User: How does this 103-residue minibinder sit on its target, the protein with UniProt accession Q89AI5?

Target: MLKTILAFDTSMSVCSISLLHKNRKYNIQKECRNNHTLYLLPMIHEILKKNHVSLNEINIIATSKGPGSFSGVRIALAVAQGISLGLNLPHVISLSTILIMAEQVWNNHKISKVLAIITVNKTSVYWIQYSRNFHGLWIKKSKAIILNLSKALEKILSLKKQWALVGNGWDKFPKNILKKIFITNITFPNSKYIISLISANSIYQKKEVLHKIIPIYLNER

Starting design: SPELRMLKEALRKLGDPEAEELQRLADRVEELKQKIEQLLQRNAEGEISPEIRDEIRQLVQLIRDLLQELQRLGSPDLTTLLSAVRYLKVLIQALEMALEVQS

Backbone model:
């Protein structure tokens, strides 16, 4: 049976929906900022209607679990839970926001070392480093930590290896300093790369029971 | 949920009639959350039936009524409770969308 995958992410300011159906990939995205609830379900309806796919043809649901905004991550999980219940799909794929952006780096640049910096508040950022191995697995190369801006700048300046930079936290740092490392335009995840992750390695096809998924929220209200 | 427990404790300390009504609403949100968690568990065990789908539709109406009651009260300290109700509302809207294509 061919996989029909509905994937979505609303963890950050841009909402994205992707559909894999009969080996064809479709993607829509929209700036939703803090209005994730207004956009996610209409966007799912739109991508299905535009491509003539009924929701009951979906056999795999995949979504991001964070890190990201509290409301955005919760809305994605709420939608996944509701659709899962309605379609009798008891297990879903949930993936880190960081891995979704990292896979975009690999897809666009073939760079296997990613540093993610995501805004937590006006004075701090979330920091994590990953490296991609031969098998398409992203391996943690740092702890996930929250740093004030001066500490984050110190760590950036001390980097010895070339890292691709992702996330929305880079605007807090002087551009001339960031030119020492590879700056991408990847500031938010795109659900298109959830499908890419699933295709890259079978570990990303592992499904979870929805009520046991532990979301990753940034330290904001 | 830790956030709802913190809200309930804060409301208990207020001790006025509006705080008591908000306490009852917080209790109902927790009850609905537990029902959803039970349904997710039963779905994982392959036990969702048409009868359970009808129960879910009733939960949608209860959540709508709860949100309307919260808006009527107009308290600025409802952020955590409203967030929980909005989560449940979105979940059930997605569920309704999925149930319609199964009929």
């Amino acid at each position: 049976m061919l996989k029909t995958i509905l994937a979505f992410d609303t963890s950050m300011s841009v909402c994205s929906i992707s559909l894999l159906h009969k080996n064809r990939k479709y993607n829509i995205q929209k700036e939703c900022r803090n209005n994730h609830t207004l956009y996610l379900l209409p966007m799912i309806h739109e991508i299905l209607k535009k491509n003539h796919v009924s929701l009951n043809e979906i056999n795999i649901i995949a979504t991001s679990k964070g890190p990201g905004s509290f409301s955005g991550v919760r809305i994605a999980l709420a939608v996944a839970q509701g659709i899962s219940l309605g379609l009798n799909l008891p297990h879903v794929i949930s993936l880190s926001t960081i891995l979704i952006m990292a896979e975009q780096v690999w897809n666009n640049h073939k760079i296997s070392k990613v540093l993610a910096i995501i805004t937590v508040n006006k004075t701090s950022v979330y920091w994590i480093q990953y490296s991609r191995n031969f098998h398409g697995l992203w391996i943690k190369k740092s702890k996930a930590i929250i740093l004030n801006l001066s500490k984050a700048l110190e760590k950036i300046l001390s980097l010895k290896k070339q890292w691709a930079l992702v996330g929305n936290g880079w605007d807090k740092f002087p551009k001339n300093i960031l030119k020492k490392i590879f700056i991408t335009n990847i500031t938010f995840p795109n659900s298109k790369y959830i499908i890419s992750l699933i295709s890259a390695n079978s570990i990303y096809q592992k499904k979870e029971v929805l009520h046991k998924i532990i979301p990753i929220y940034l330290n904001e209200r | 949920s830790p956030e709802l427990r913190m809200l309930k404790e804060a409301l208990r300390k207020l001790g006025d009639p509006e705080a008591e009504e908000l306490q009852r609403l917080a209790d109902r949100v927790e009850e609905l959350k537990q029902k959803i968690e039970q349904l997710l568990q039963r779905n994982a065990e392959g036990e969702i039936s048409p009868e359970i789908r009808d129960e879910i539709r009733q939960l949608v109406q209860l959540i709508r009524d709860l949100l309307q009651e919260l808006q009527r009260l107009g308290s600025p300290d409802l952020t955590t409770l409203l967030s929980a109700v909005r989560y449940l509302k979105v979940l059930i809207q997605a569920l309704e969308m999925a149930l319609e294509v199964q009929s």

Expert: Mainly through helix 4, which lays Val90, Leu91, Ala94, Leu95 and Ala98 along the target helix spanning Phe70 to Leu87. Binder Met97 reaches target Ile44, His45 and Leu55, while helix 2 adds contacts around target Leu85. All structures and binding changes here are computed, with no measurement to confirm them. Each mutant is compared with the template, meaning the best design so far.

User: Does Y87F improve binding?

Expert: No, it's predicted to be roughly neutral, so the template stays. Binder Tyr87 touches target Arg74 and Ala78 and hydrogen-bonds to Gln81. Phenylalanine loses that bond but rests against target Leu77, Ala78 and Gln81, suggesting the hydroxyl is dispensable.

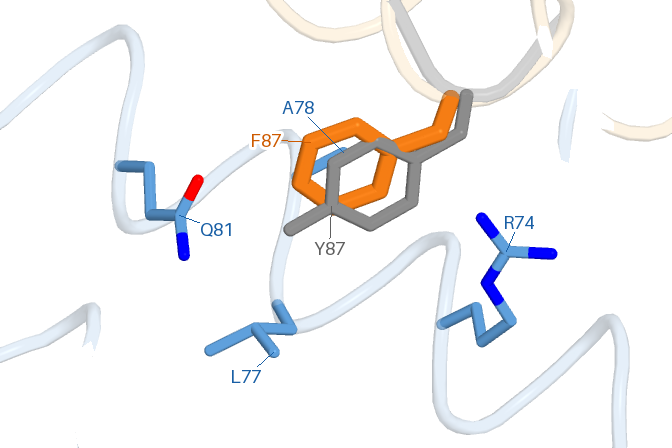
Y87F beside target Arg74, Leu77, Ala78 and Gln81, with the old side chain gray, the new one orange and target residues blue. Throughout, dashed lines are the polar contacts of just the one model drawn; the text follows the consensus of the predictions, so the two can differ.

User: Is binding preserved in the A98I mutant?

Expert: No, predicted binding is greatly reduced. Binder Ala98 nestles against target Ile83, Gly86 and Leu87, and with isoleucine the binder cannot be placed reliably. A branched side chain probably needs more room than this close approach allows.

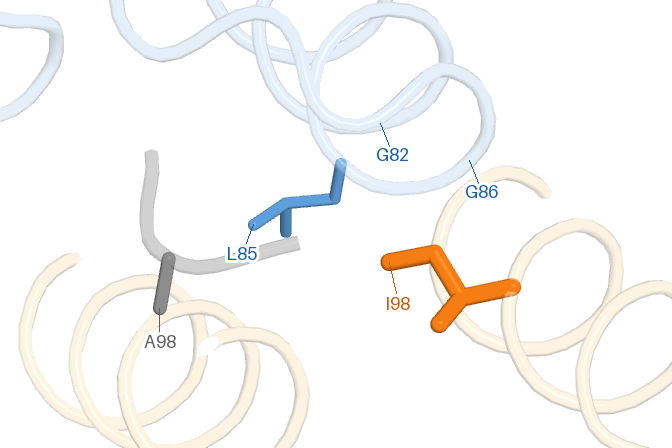
A98I, with the old binder overlaid on the new pose, near target Gly82, Leu85 and Gly86.

User: Quick question: does A94I make it bind better?

Expert: No, it's predicted to bind far worse. Binder Ala94 fits against target Leu41, Val79 and Gly82, whereas the mutant finds no convincing position. Glycine lets helices lie very close, and isoleucine likely wedges them apart.

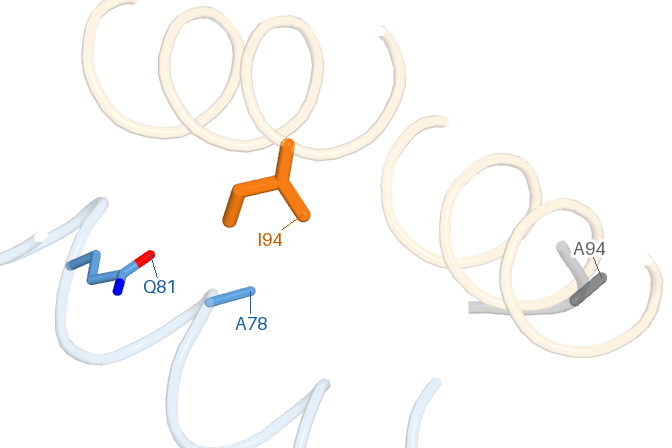
A94I, with the old binder overlaid on the new pose, near target Ala78 and Gln81.

User: Does R86E sacrifice binding strength?

Expert: No, predicted strength improves, and the swap joins the template. Binder Arg86 has no consistent partner, while glutamate hydrogen-bonds to target Thr37 and touches Ile75. A negative charge may also suit a region containing target Arg74.

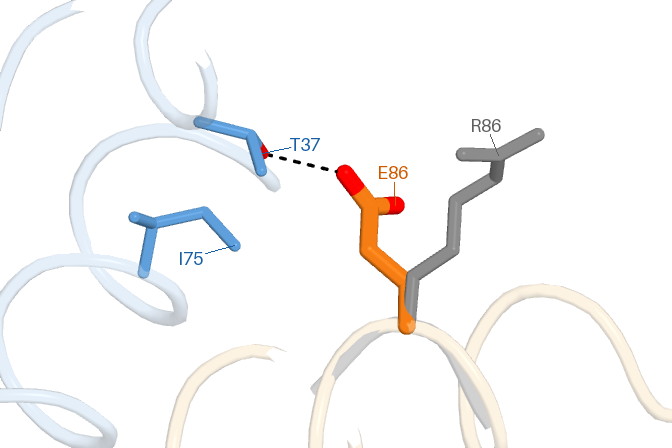
R86E beside target Thr37 and Ile75.

User: Does E37N with A94Y improve binding?

Expert: No, the pair makes modelled binding far worse. In the template, binder Glu37 touches target His211 and binder Ala94 faces target Gly82, but the mutant has no dependable pose. Crowding by tyrosine would fit the A94I result, though neither swap is tested alone.

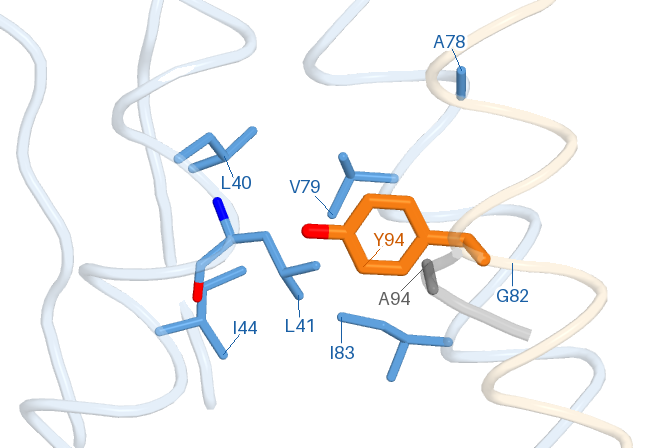
A94Y among target residues including Leu41, Val79 and Gly82.

User: Is binding preserved with N43I and V101A?

Expert: Preserved and improved, by prediction, so both carry forward. Binder Asn43 hydrogen-bonds to target Ser84 and the Leu89 backbone, and isoleucine trades those bonds for nonpolar contact with target Leu85. Binder Ala101 keeps valine's contact with target Leu55 and its backbone hydrogen bond to Asn56, though not its packing on Asn56. Neither swap can take sole credit.

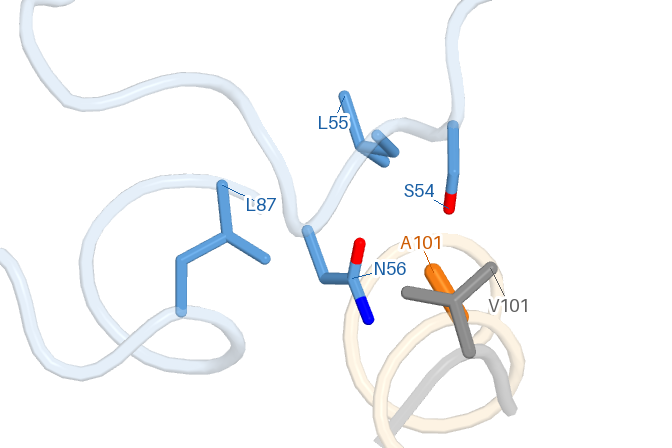
V101A beside target Ser54, Leu55, Asn56 and Leu87.

User: Does M97H make it bind better?

Expert: No, computed binding stays about the same, and the template keeps Met97. Methionine touches target Ile44, His45 and Leu55, while histidine meets Leu41 instead. New contacts from binder Glu3 to target Leu218 and Asn219 may offset the lost packing.

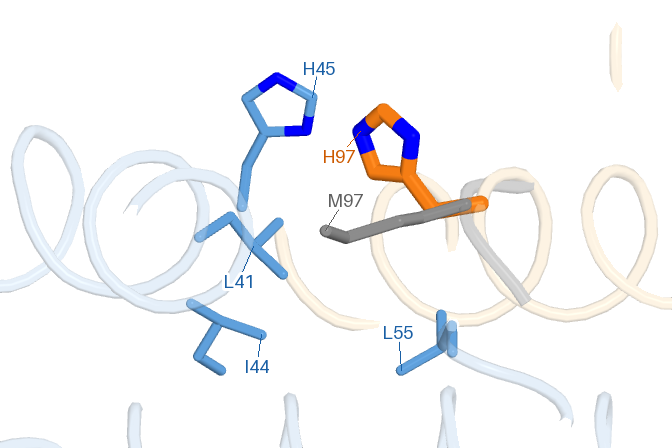
M97H beside target Leu41, Ile44, His45 and Leu55.

User: Does L95R with A101V sacrifice binding strength?

Expert: Yes, predicted strength falls sharply, and no trustworthy pose emerges. Binder Leu95 normally covers target Gly82 and Leu85, an unwelcoming surface for a charge. Valine at binder position 101 sits against target Leu55 in earlier designs, so arginine is the likelier cause, though it isn't isolated.

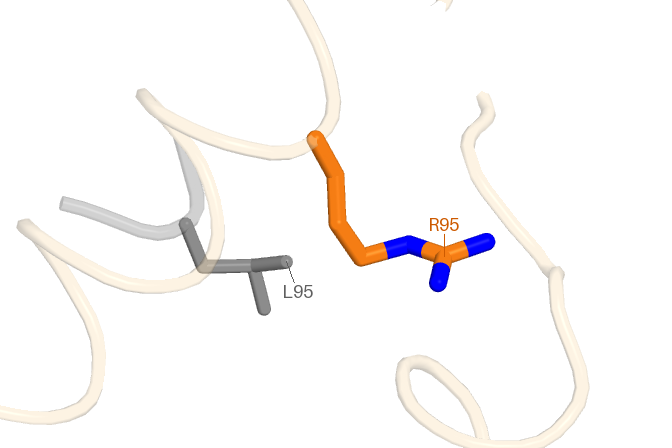
L95R, with the old binder overlaid on the new pose and no target residue near enough to draw.

User: Does Y87I improve binding?

Expert: Yes, predicted binding improves, and this becomes the template. Binder Ile87 gives up tyrosine's hydrogen bond to target Gln81 and contact with Ala78, keeps Arg74 and reaches Ile214. Binder Leu91 now meets target Ala78. Since phenylalanine is neutral, the benefit may come from replacing the ring with a more compact nonpolar shape.

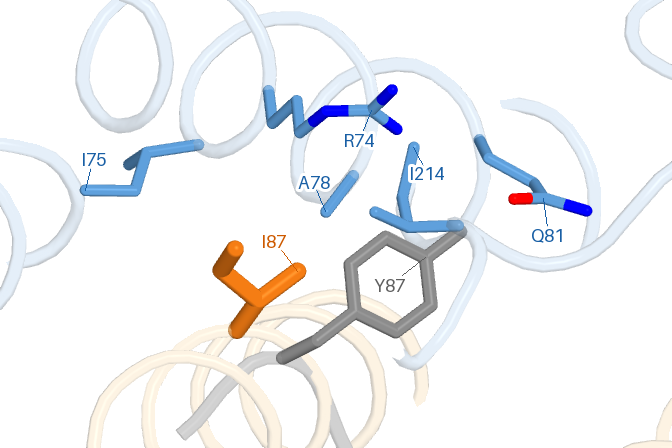
Y87I beside target Arg74, Ile75, Ala78, Gln81 and Ile214.

User: Is binding preserved in the A98E mutant?

Expert: No, it's expected to drop steeply. Binder Ala98's snug fit against target Ile83, Gly86 and Leu87 gives way to an uncertain pose. Isoleucine fares badly too, so size is the likely shared problem, and burying a charge could add to it.

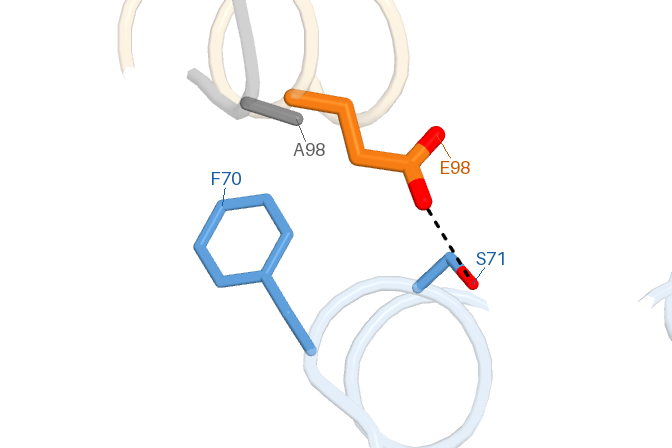
A98E, with the old binder overlaid on the new pose, near target Phe70 and Ser71.

User: Quick question: does M97L make it bind better?

Expert: No, modelled binding hardly changes, so the template stands. Binder Met97 now touches target His45 and Leu55, and leucine retains only Leu55. Its similar nonpolar character, or a new salt bridge from binder Glu3 to target Arg74, may explain the tie.

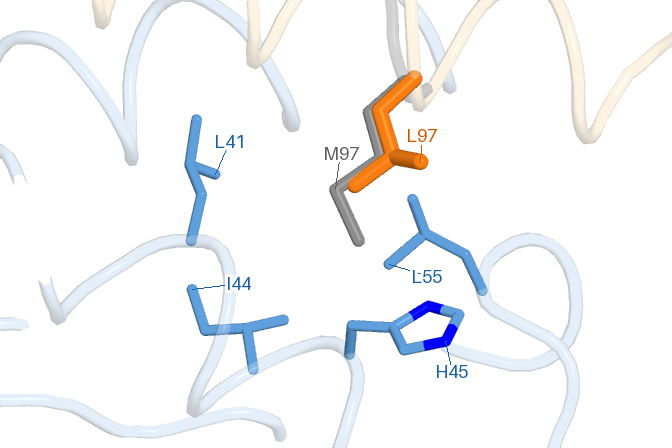
M97L beside target Leu41, Ile44, His45 and Leu55.

User: Does M97R sacrifice binding strength?

Expert: Yes, the predicted loss is large. Binder Arg97 hydrogen-bonds to the backbone of target Leu41 but abandons methionine's packing on His45 and Leu55, and binder Ala94 loses target Leu41. That bond probably cannot repay the cost of a charge in a mostly hydrophobic pocket.

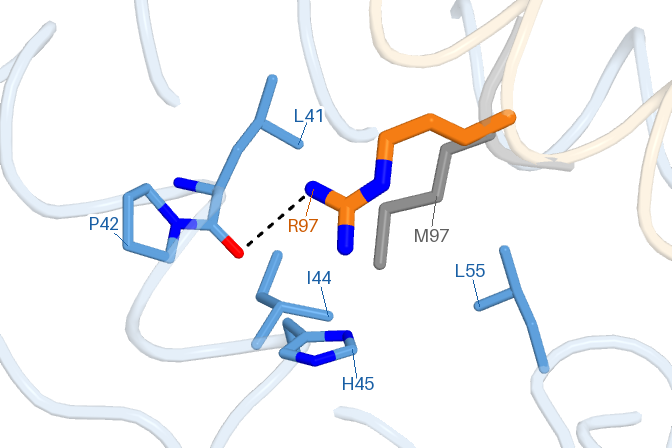
M97R beside target Leu41, Pro42, Ile44, His45 and Leu55.

User: Does M97W improve binding?

Expert: Yes, slightly in the prediction, and the template takes it. Binder Trp97 keeps methionine's contacts with target His45 and Leu55 and adds Leu41, Ile44 and Leu48. Its broad ring appears to fill the pocket more fully.

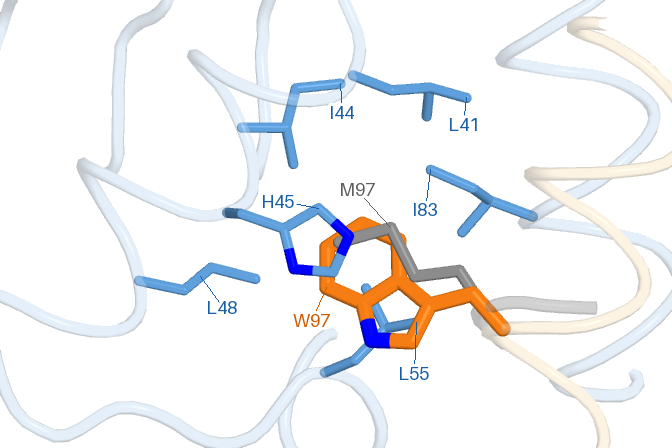
M97W among target Leu41, Ile44, His45, Leu48, Leu55 and Ile83.

User: Is binding preserved with L95T and Q102A?

Expert: No, computed binding is reduced, and the binder shifts. Binder Thr95 stays on target Gly82 and hydrogen-bonds to its backbone, but loses leucine's contact with Leu85. Binder Gln102 rests on target Leu87 and bonds to its backbone, whereas alanine only grazes that area. Either loss could matter.

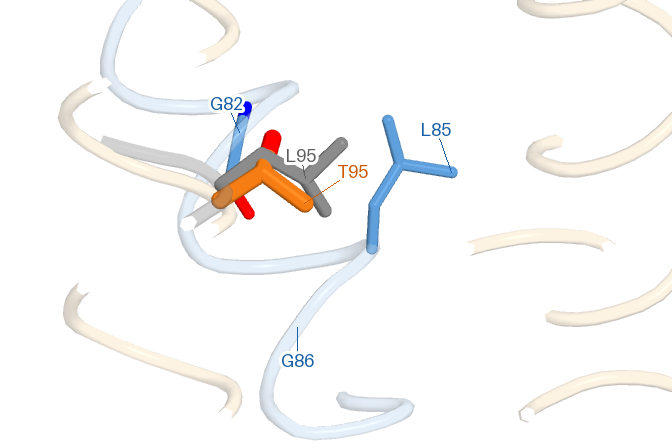
L95T beside target Gly82, Leu85 and Gly86.

User: Does A101Y make it bind better?

Expert: No, predicted binding stays about level, so binder Ala101 remains. Tyrosine lies against target Leu55 and Asn56 without alanine's backbone hydrogen bond, and binder Gln102 loses its hold on target Leu87. There seems to be room for bulk here, but no net reward.

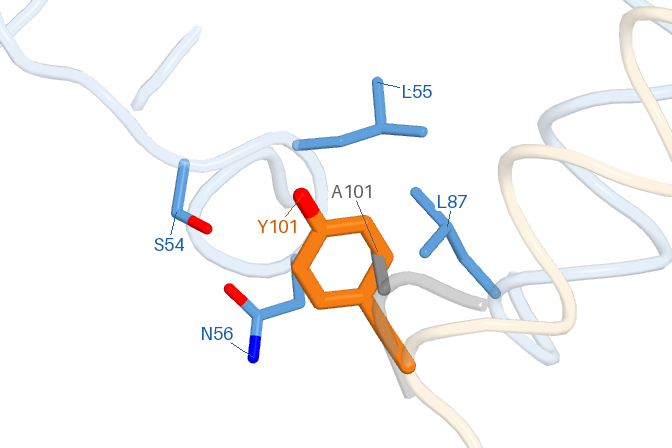
A101Y beside target Ser54, Leu55, Asn56 and Leu87.

User: Does V90I sacrifice binding strength?

Expert: No, modelled strength is essentially preserved, and the template is unchanged. Binder Ile90 keeps valine's contacts with target Thr37 and Val79 and adds Leu41. Binder Ala94 loses that same leucine, so the packing may simply be redistributed.

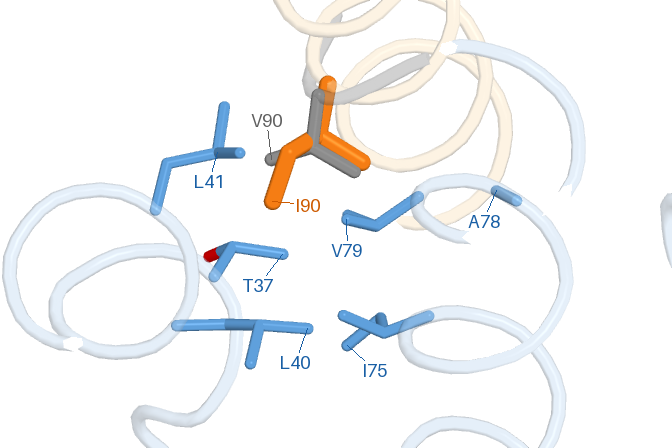
V90I among target residues including Thr37, Leu41 and Val79.

User: Which design comes out best overall?

Expert: The one carrying N43I, R86E, Y87I, M97W and V101A. It is predicted to bind far better than the start, with a confidently modelled interface.

Final design: SPELRMLKEALRKLGDPEAEELQRLADRVEELKQKIEQLLQRIAEGEISPEIRDEIRQLVQLIRDLLQELQRLGSPDLTTLLSAVEILKVLIQALEWALEAQS

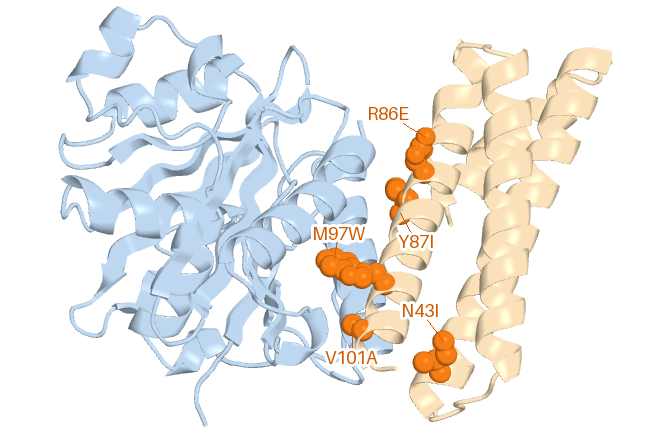
The final complex, with the target pale blue, the binder pale orange and side chains that differ from the start as orange spheres.

User: What does this target want from a binder?

Expert: The predictions favor a largely nonpolar helix lying close against target Gly82 and Gly86. Binder positions 94 and 98 do best as alanine, since every mutant with something larger there fares far worse. Around them, binder Val90, Leu91 and Leu95 supply hydrophobic packing, helped by Leu40 from helix 2, and isoleucine serves about equally at 90.

At binder position 87, isoleucine is favored over an aromatic ring. At 97, tryptophan has a slight edge, with methionine, leucine and histidine about level. Glutamate is preferred to arginine at 86, although its hydrogen bond is not among the final model's contacts. Position 101 tolerates different sizes, and its alanine is favored in combination with binder Ile43.

The predictions argue against bulk at binder positions 94 and 98, arginine at 97 and probably at 95, and trimming Leu95 and Gln102 together.